The starting design is a nanobody set against a bacterial (2Fe-2S) ferredoxin domain-containing protein.

Target sequence: MSGVDPRARLEAIARALSIGRAERHVFVCVPSCAKCAPPGAGERAWKHLKKRLKELGLDSPPPRWRGEPLEKLPETPAGTGRVLRTKVDCLRICEQGPIVVVYPDGTWYRGVDEQVMERIVTEHLVAGRPVEEHVFAVAPL

Starting nanobody: QVQLVESGGGLVQAGGSLRLSCAASGSSYKIPYMGWYRQAPGKQRELVAAIYDNGKIDYADSVKGRFTLSRDNAKNTVYLQMNSLKPEDTAVYYCNVRRLDAYWGQGTQVTVSS

Predicted complex (target, then binder):
């Protein structure tokens, strides 16, 4: 990799993921313990979010660049990469999970099973209307 | 760039029917939210009906049982069948589509005379 700046590689990956262009970032708490949510509920909600964002063309291309030269990184198709999503182990609110937050709106959701996640995607992300009965805090960035 | 072409508005007597249509063009991908809002003079724009890509349909309480929303995915076109029209349904009806950005039609007048 002579002549390739390691920082430049990370910058190229960030561009391919549209990190600086995303309009929303969804964090889903998928804890390793069972105390915060019904078993498996967080993982099912997370998988549903990923599937729906891909179907809607709102996510970034999958990260298939591990070990690939920079020139092989996928380009972000027009109109995609608008919603980042991140699975986290803990959001420090360890009850009534799965816990989800949507930024920059700062909308915090409780009890986000697969069905509630579908409502977050369609009603909040697509239609601009938060799923109010599951909101417990609003703290915009 | 999404462009919206609305049609089907007009004048109708109370108890009559109208069918609105809205065709969306300029998108290479499925539009996940399509619907209708309306605005009467001096009132705020309100949701009438919207259909999601998962098949869910939301109706305003005031139109349930009288209005039917449907979509032709191949044509990116949404239809609002309005039956049993009342003078209170008189408004400008706006097509709305969303995929994060909202796109609005120019509006079509619906007038229901007594």
């Amino acid at each position: 990799m002579s002549g390739v700046d390691p920082r430049a590689r990370l910058e190229a990956i960030a561009r391919a993921l549209s990190i600086g262009r995303a309009e929303r970032h969804v964090f889903v708490c998928v804890p390793s313990c069972a105390k915060c949510a019904p078993p498996g509920a967080g993982e099912r909600a997370w998988k549903h979010l990923k599937k729906r964002l891909k179907e809607l063309g709102l996510d970034s291309p999958p990260p298939r660049w591990r070990g690939e030269p920079l020139e092989k990184l996928p380009e972000t198709p027009a109109g995609t990469g608008r919603v980042l999503r991140t699975k986290v182990d803990c959001l420090r609110i360890c009850e009534q999970g799965p816990i989800v937050v949507v930024y920059p709106d700062g909308t915090w959701y409780r009890g986000v099973d697969e069905q509630v996640m579908e409502r977050i995607v369609t009603e909040h992300l697509v239609a601009g209307r938060p799923v109010e009965e599951h909101v417990f805090a609003v703290a915009p960035l | 760039q999404v462009q919206l072409v609305e049609s089907g508005g007009g004048l109708v007597q109370a108890g009559g029917s109208l069918r609105l249509s809205c065709a969306a063009s300029g998108s290479s991908y499925k539009i996940p939210y399509m619907g209708w809002y309306r605005q009467a003079p001096g009132k705020q724009r309100e949701l009438v009906a919207a259909i999601y890509d998962n098949g869910k349909i939301d109706y305003a309480d005031s139109v349930k049982g009288r209005f039917t929303l449907s979509r032709d995915n191949a044509k990116n076109t949404v239809y609002l069948q309005m039956n049993s029209l009342k003078p209170e349904d008189t408004a400008v009806y706006y097509c709305n589509v969303r995929r994060l950005d909202a796109y609005w039609g120019q509006g079509t007048q619906v007038t229901v005379s007594s």

The structures and changes in binding described here are all computed, not measured. Numbering runs straight along each chain rather than following an antibody scheme.

In CDR1, the binder's P32 and Y33 lie against a hydrophobic patch formed by the target's L56, V126 and A127. CDR2 runs along the target helix bearing E118, T122 and E123, and reaches the target's R52 and R129. CDR3 hydrogen-bonds to the target backbone and meets its E23, L58, R82 and L125. Each candidate is made from the best design so far, the template, and compared with it. Swapped residues always belong to the binder, and the partners they touch to the target.

In CDR2, Y52 rests on the target's T122 and E123 and hydrogen-bonds to R129, with which D58 forms a salt bridge. How do Y52→W and D58→H rate as a change to binding? Very harmful, most likely. The candidate finds no reliable placement on the target. Both swaps remove a partner of R129, and tryptophan may also crowd the helix.

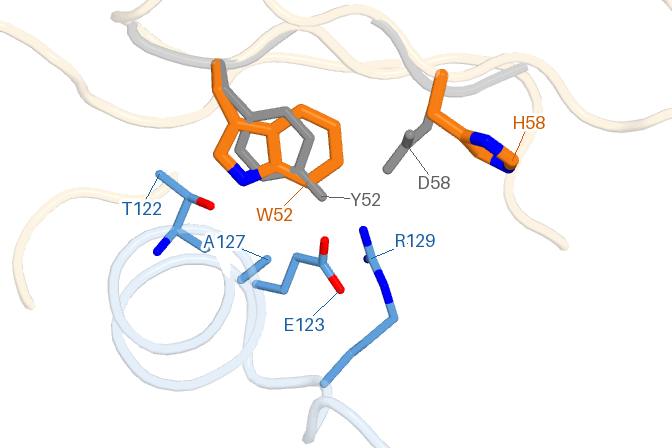
Y52→W and D58→H, laid over the template's pose, near the target's T122, E123 and R129, with old side chains gray, new ones orange and target residues blue. Each close-up shows one of several predicted models, with close polar atoms joined by dashes; only those that persist from model to model count as bonds in the text.

Y29 in CDR1 only grazes the target's A78 and G79, while Y52 sits on T122 and E123 and bonds to R129. Are Y29→F and Y52→F an upgrade over the template? Yes, a predicted upgrade, and this becomes the template. F29 settles against G57, G79 and T80, and F52 trades the hydrogen bond for contact with A127. The binder's K56 moves away from the target's like-charged R119, though its K30 nears the target's R52. Rings without hydroxyls may nestle closer, but neither swap can claim the gain alone.

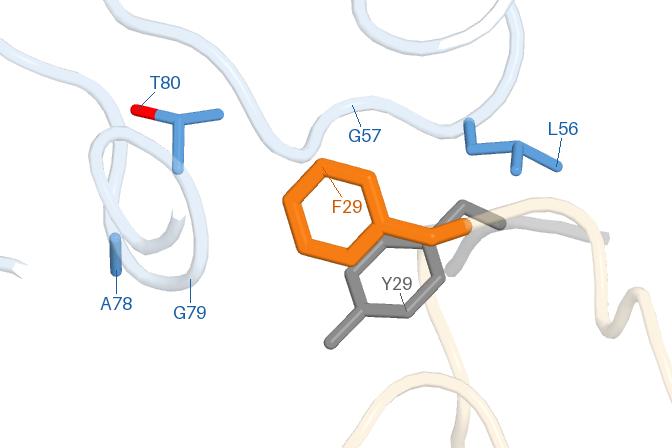
Y29→F beside the target's G57, A78, G79 and T80.

F52 now touches the target's T122, E123 and A127, and K56 in CDR2 forms a salt bridge with E123. What do F52→Y and K56→G do to binding? It is predicted to become much weaker, with no dependable bound arrangement. Tyrosine was workable in the starting design, so suspicion falls on glycine, which removes the charge and may loosen the loop.

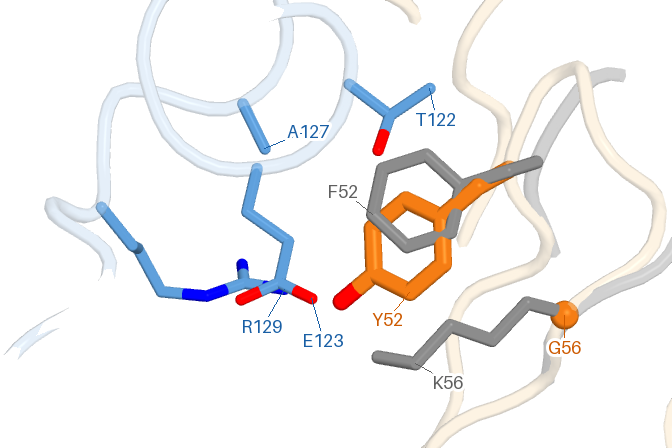
F52→Y and K56→G, laid over the template's pose, near the target's T122, E123 and A127.

In CDR3, R98 lies on the target's V126 and A127 and bonds to the V126 backbone, while L100 contacts E23, R82 and L125. How do R98→I and L100→W rate? Strongly harmful, in the prediction. The nanobody no longer docks convincingly. Isoleucine has no side-chain hydrogen-bond donor, and tryptophan may be too large for the leucine's niche.

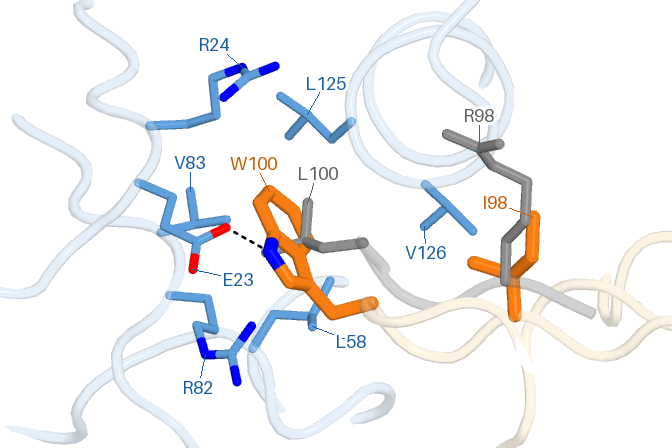
R98→I and L100→W among the target's E23, R82, L125 and V126.

P32 in CDR1 sits against the target's L56 and V126, and K56 pairs with E123. Do P32→L and K56→G improve on the template? No, they are a steep predicted downgrade, leaving the binder's position uncertain. Leucine is hydrophobic enough for this patch, but losing both a rigid proline and a salt bridge may unsettle two loops at once.

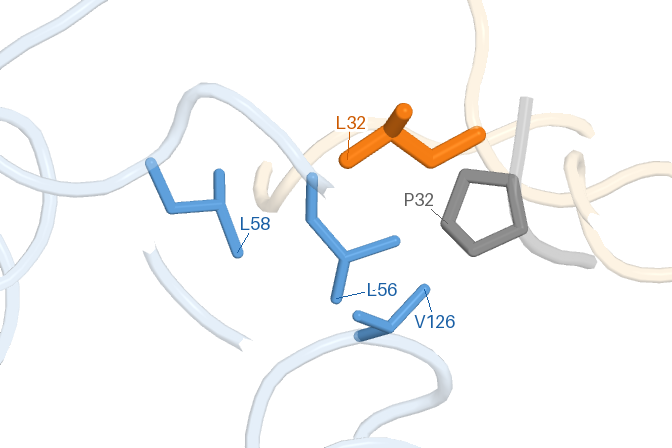
P32→L next to the target's L56, L58 and V126.

F29 covers the target's G57, G79 and T80, and its CDR1 neighbor Y33 lies on V126 and A127 while bonding to R129. What follows from F29→A and Y33→D? Predicted binding falls sharply, and no trustworthy complex emerges. Two rings disappear together, and although aspartate might attract R129, it is probably a poor cover for valine and alanine.

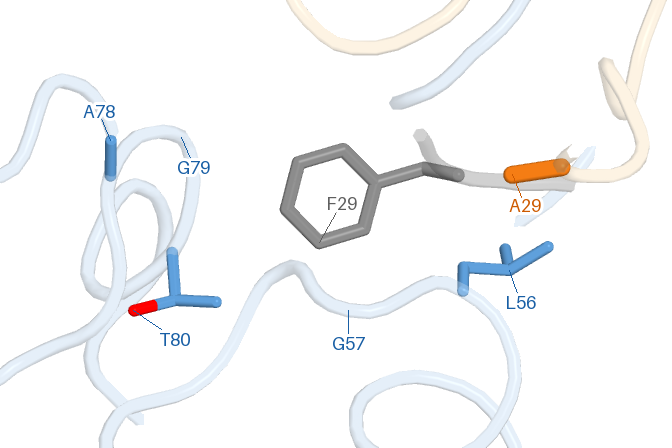
F29→A, laid over the template's pose, near the target's G57, G79 and T80.

D53 in CDR2 forms a salt bridge with the target's R52 but also lies near the like-charged E118, and F52 rests on T122, E123 and A127. How should F52→Y and D53→H be rated? Very harmful, most likely. The model cannot place this candidate with confidence. Any relief from repulsion by E118 may count for less than the lost salt bridge, though D53→H is not tested alone.

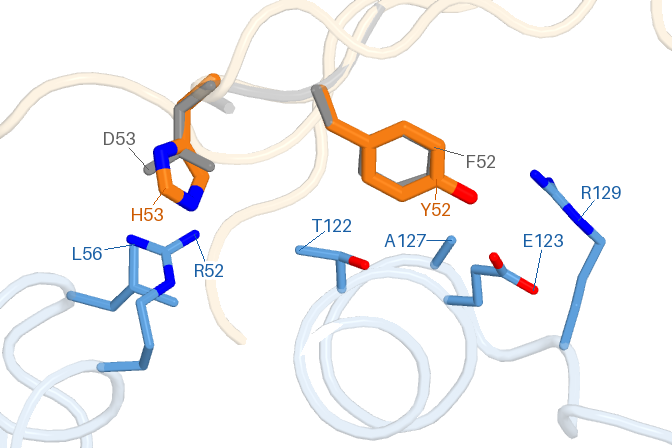
F52→Y and D53→H, laid over the template's pose, near the target's R52, T122 and E123.

P32 touches the target's L56 and V126, and D58 pairs with R129. Are P32→L and D58→Y an upgrade? No, a large downgrade is predicted, without a well-defined binding mode. Tyrosine cannot balance the arginine's charge, and leucine may reshape CDR1, so either could be responsible.

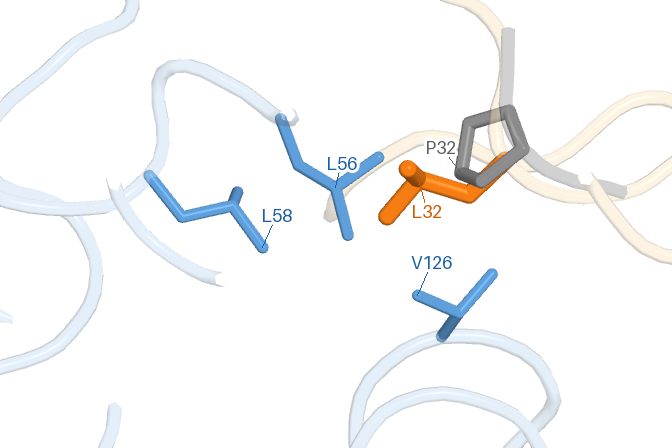
P32→L, laid over the template's pose, near the target's L56, L58 and V126.

N54 in CDR2 hydrogen-bonds to the target's E118, while R98 contacts A127 and bonds to the V126 backbone. What consequence do N54→Q and R98→M have? Binding is expected to become far weaker, and the docking is unreliable. Glutamine keeps the amide but may overshoot E118, and methionine offers a long side chain with no donor for the backbone.

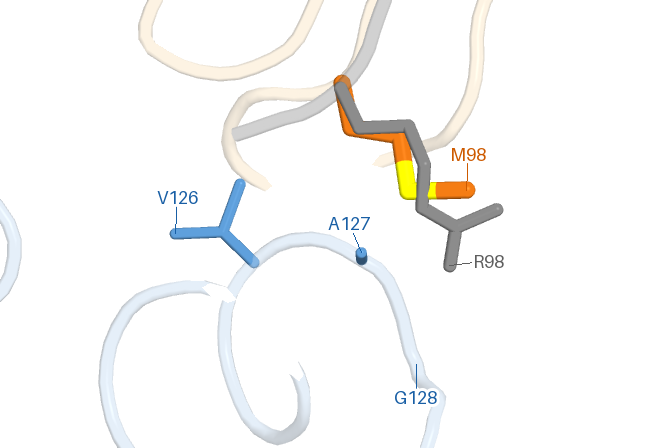
R98→M beside the target's V126, A127 and G128.

F52 lies on the target's T122, E123 and A127, and L100 on E23, R82 and L125. How do F52→L and L100→F rate? Harmful, according to the prediction. L52 makes no lasting contact, while F100 keeps E23 and R82, gains R24, L58 and V83, and leaves L125. Elsewhere F29 loses the target's G79, Y33 loses V126, and N54 no longer bonds to E118. The larger CDR3 residue and the smaller CDR2 residue may together tilt the binder off its other supports.

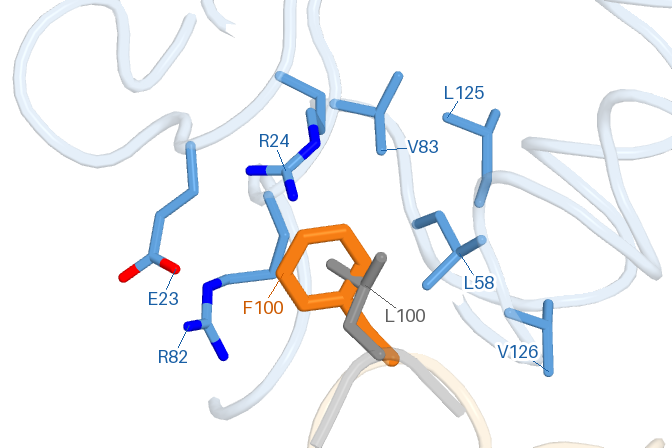
L100→F among the target's E23, R24, L58, R82 and V83.

In CDR1, F29 meets the target's G57, G79 and T80, and P32 meets L56 and V126. Are F29→L and P32→T a step up from the template? No, the prediction is a long step down, with no settled fit. A flat ring probably suits the exposed backbone around the glycines better than leucine does, and threonine lacks proline's rigidity.

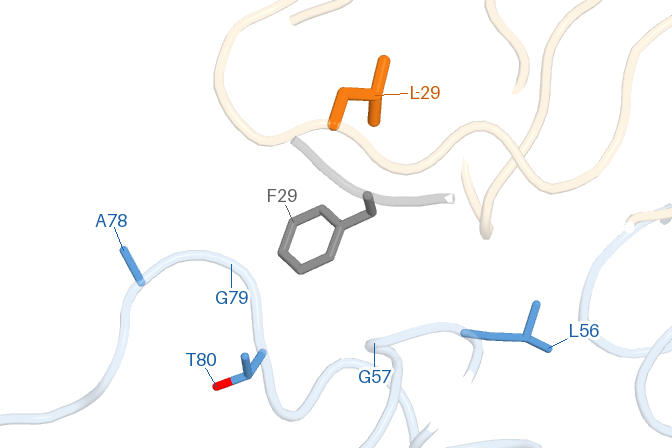
F29→L beside the target's G57, G79 and T80.

L100 touches the target's E23, R82 and L125, and D101 in CDR3 forms a salt bridge with R82 while sitting near the like-charged E23. What do L100→P and D101→E do to binding? It is predicted to become stronger, and this candidate takes over as the template. P100 contacts R82 and V126. E101 remains near E23 and keeps the salt bridge, but now also lies against R82. The longer acid may fit the arginine better, or proline may steady the loop.

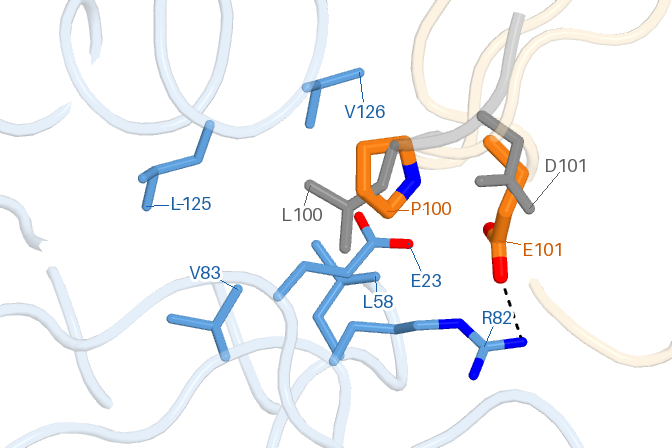
L100→P and D101→E among the target's E23, R82, L125 and V126.

F52 still rests on the target's T122, E123 and A127, and D58 still pairs with R129. How do F52→V and D58→E rate? Severely harmful, most likely, as no credible bound position appears. Valine is probably too short to span the helix surface. Glutamate preserves the charge, so either its extra length matters or valine accounts for the loss.

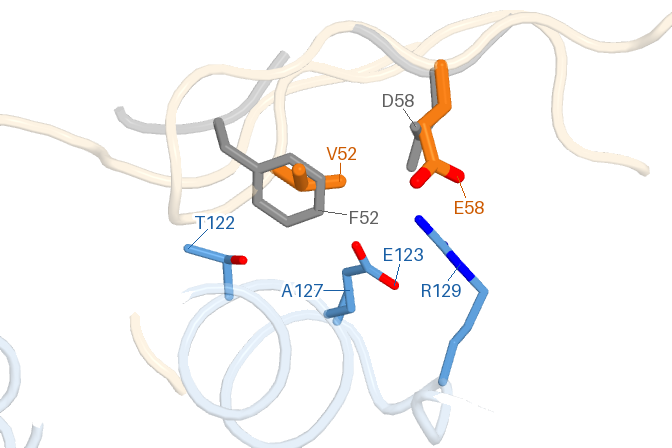
F52→V and D58→E, laid over the template's pose, near the target's T122, E123 and R129.

N54 bonds to the target's E118, and D58 makes its salt bridge to R129. Do N54→I and D58→N give an upgrade? No, a major predicted downgrade, with the complex left unresolved. Isoleucine cannot supply the hydrogen bond, and asparagine keeps aspartate's shape without its charge, so two polar anchors probably weaken together.

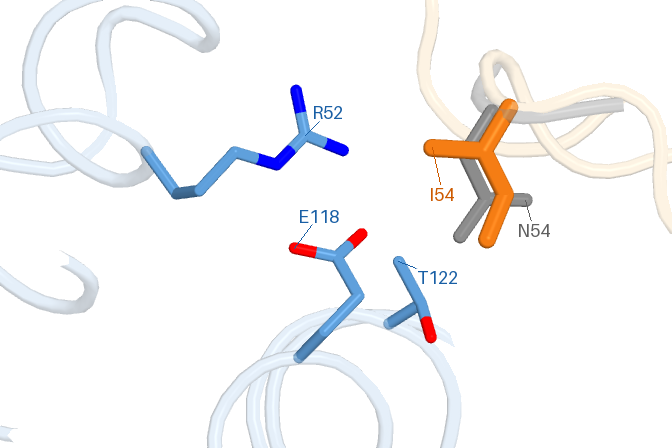
N54→I near the target's R52, E118 and T122.

F52 contacts the target's T122, E123 and A127, and P100 contacts R82 and V126. What effect do F52→Y and P100→L have? Modelled binding becomes weaker. Y52 keeps all three partners and adds a hydrogen bond to R129, L100 touches L58, R82 and V83, and the binder's R98 regains V126. These contacts look favorable and do not explain the decline.

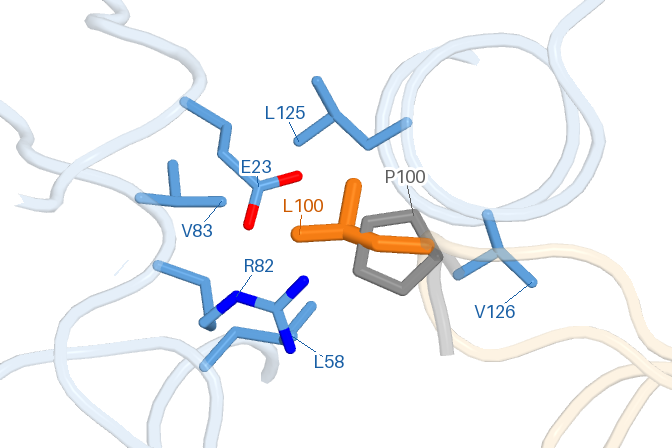
P100→L among the target's L58, R82, V83 and V126.

In the template, R98 touches only the target's A127, and P100 lies on R82 and V126. How do R98→S and P100→L rate? Beneficial, most likely, and the pair is carried into the template. S98 hydrogen-bonds to the V126 backbone, and L100 spreads across E23, L58, R82, V83 and L125. The binder's framework Y37 also recovers a hydrogen bond to R129. A small donor may let CDR3 sit closer. Since P100→L was also in the previous candidate, its value may depend on the residues at binder positions 52 and 98.

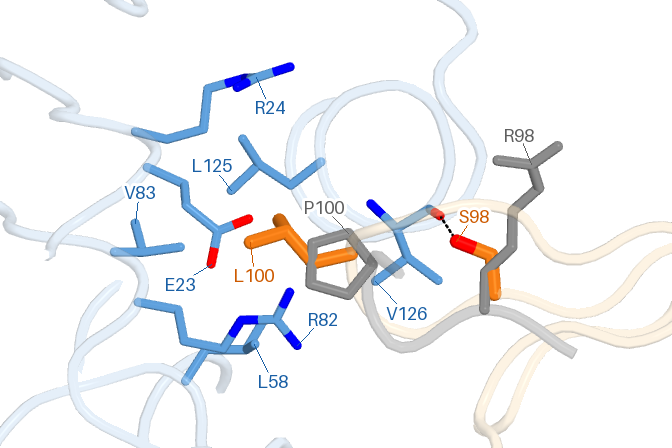
R98→S and P100→L among the target's E23, L58, R82, L125 and V126.

N54 bonds to the target's E118, and L100 fills the space between E23, L58, R82, V83 and L125. Are N54→K and L100→F an improvement? No, the computed result is far worse, with no clear docking position. Lysine could in principle pair with E118 but may be too long, and phenylalanine may overfill the leucine's site.

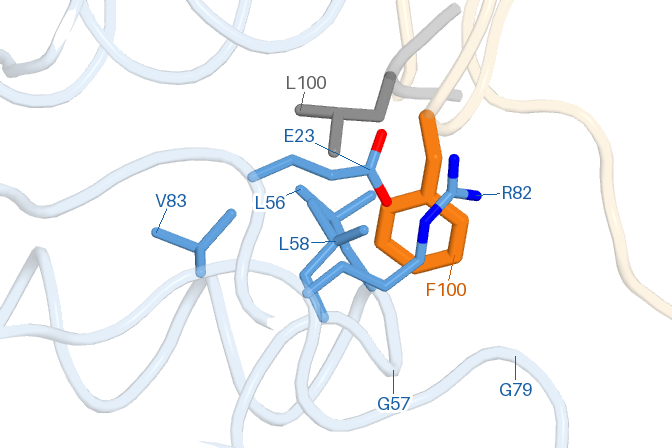
L100→F, laid over the template's pose, near the target's E23, L58, R82 and V83.

S98 bonds to the target's V126 backbone, and E101 pairs with R82 near the like-charged E23. What happens to binding with S98→N and E101→Q? It is predicted to become much weaker, and the binder's placement is doubtful. Glutamine removes the repulsion from E23 but also the salt bridge, while asparagine may not present its donor where serine does.

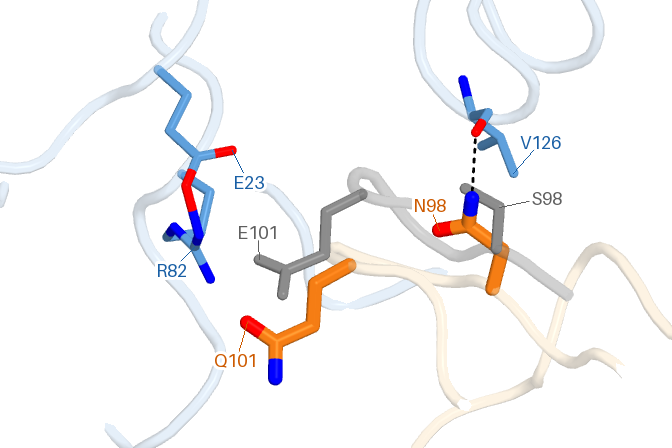
S98→N and E101→Q near the target's E23, R82 and V126.

The best design overall is the template formed by R98→S and P100→L. It differs from the start by Y29→F, Y52→F, R98→S and D101→E, with leucine back at position 100. Its interface is modelled with confidence, and its predicted binding is far better than the starting design's.

Final nanobody: QVQLVESGGGLVQAGGSLRLSCAASGSSFKIPYMGWYRQAPGKQRELVAAIFDNGKIDYADSVKGRFTLSRDNAKNTVYLQMNSLKPEDTAVYYCNVSRLEAYWGQGTQVTVSS

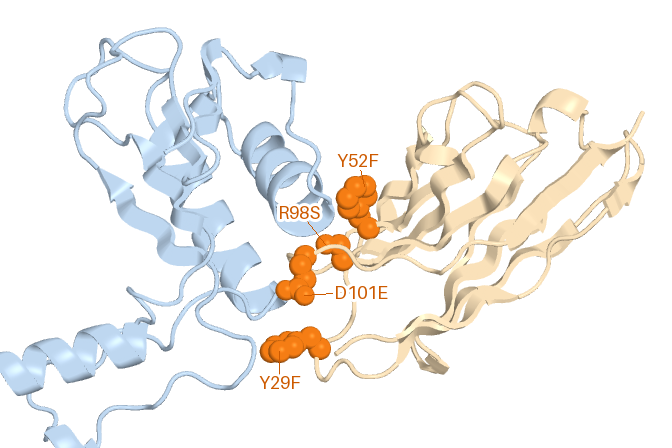
The whole final complex, with the target pale blue, the binder pale orange and the side chains that differ from the start as orange spheres.

Because the swaps come in pairs, preferences at single positions remain inferences. The predictions favor phenylalanine at binder position 29, against the target's glycine-bearing loops, and at 52, across T122, E123 and A127. They favor keeping P32 and Y33 on the hydrophobic patch around the target's V126. In CDR3 they favor a small donor, serine, at 98 for the V126 backbone, and a medium-sized nonpolar residue at 100, with leucine in the best combination. The binder's R99, never varied, bonds to the target backbone at L56, G57 and G79.

Around that core, the predictions favor matched polar partners: the binder's D53 for the target's R52, N54 for E118, K56 for E123, E101 for R82, and D58, helped by Y33 and Y37, for R129. They disfavor candidates that give up those salt bridges, replace P32 or N54, shrink the rings at 29, 33 or 52, put a hydrophobic residue at 98, or place a bulky aromatic at 100.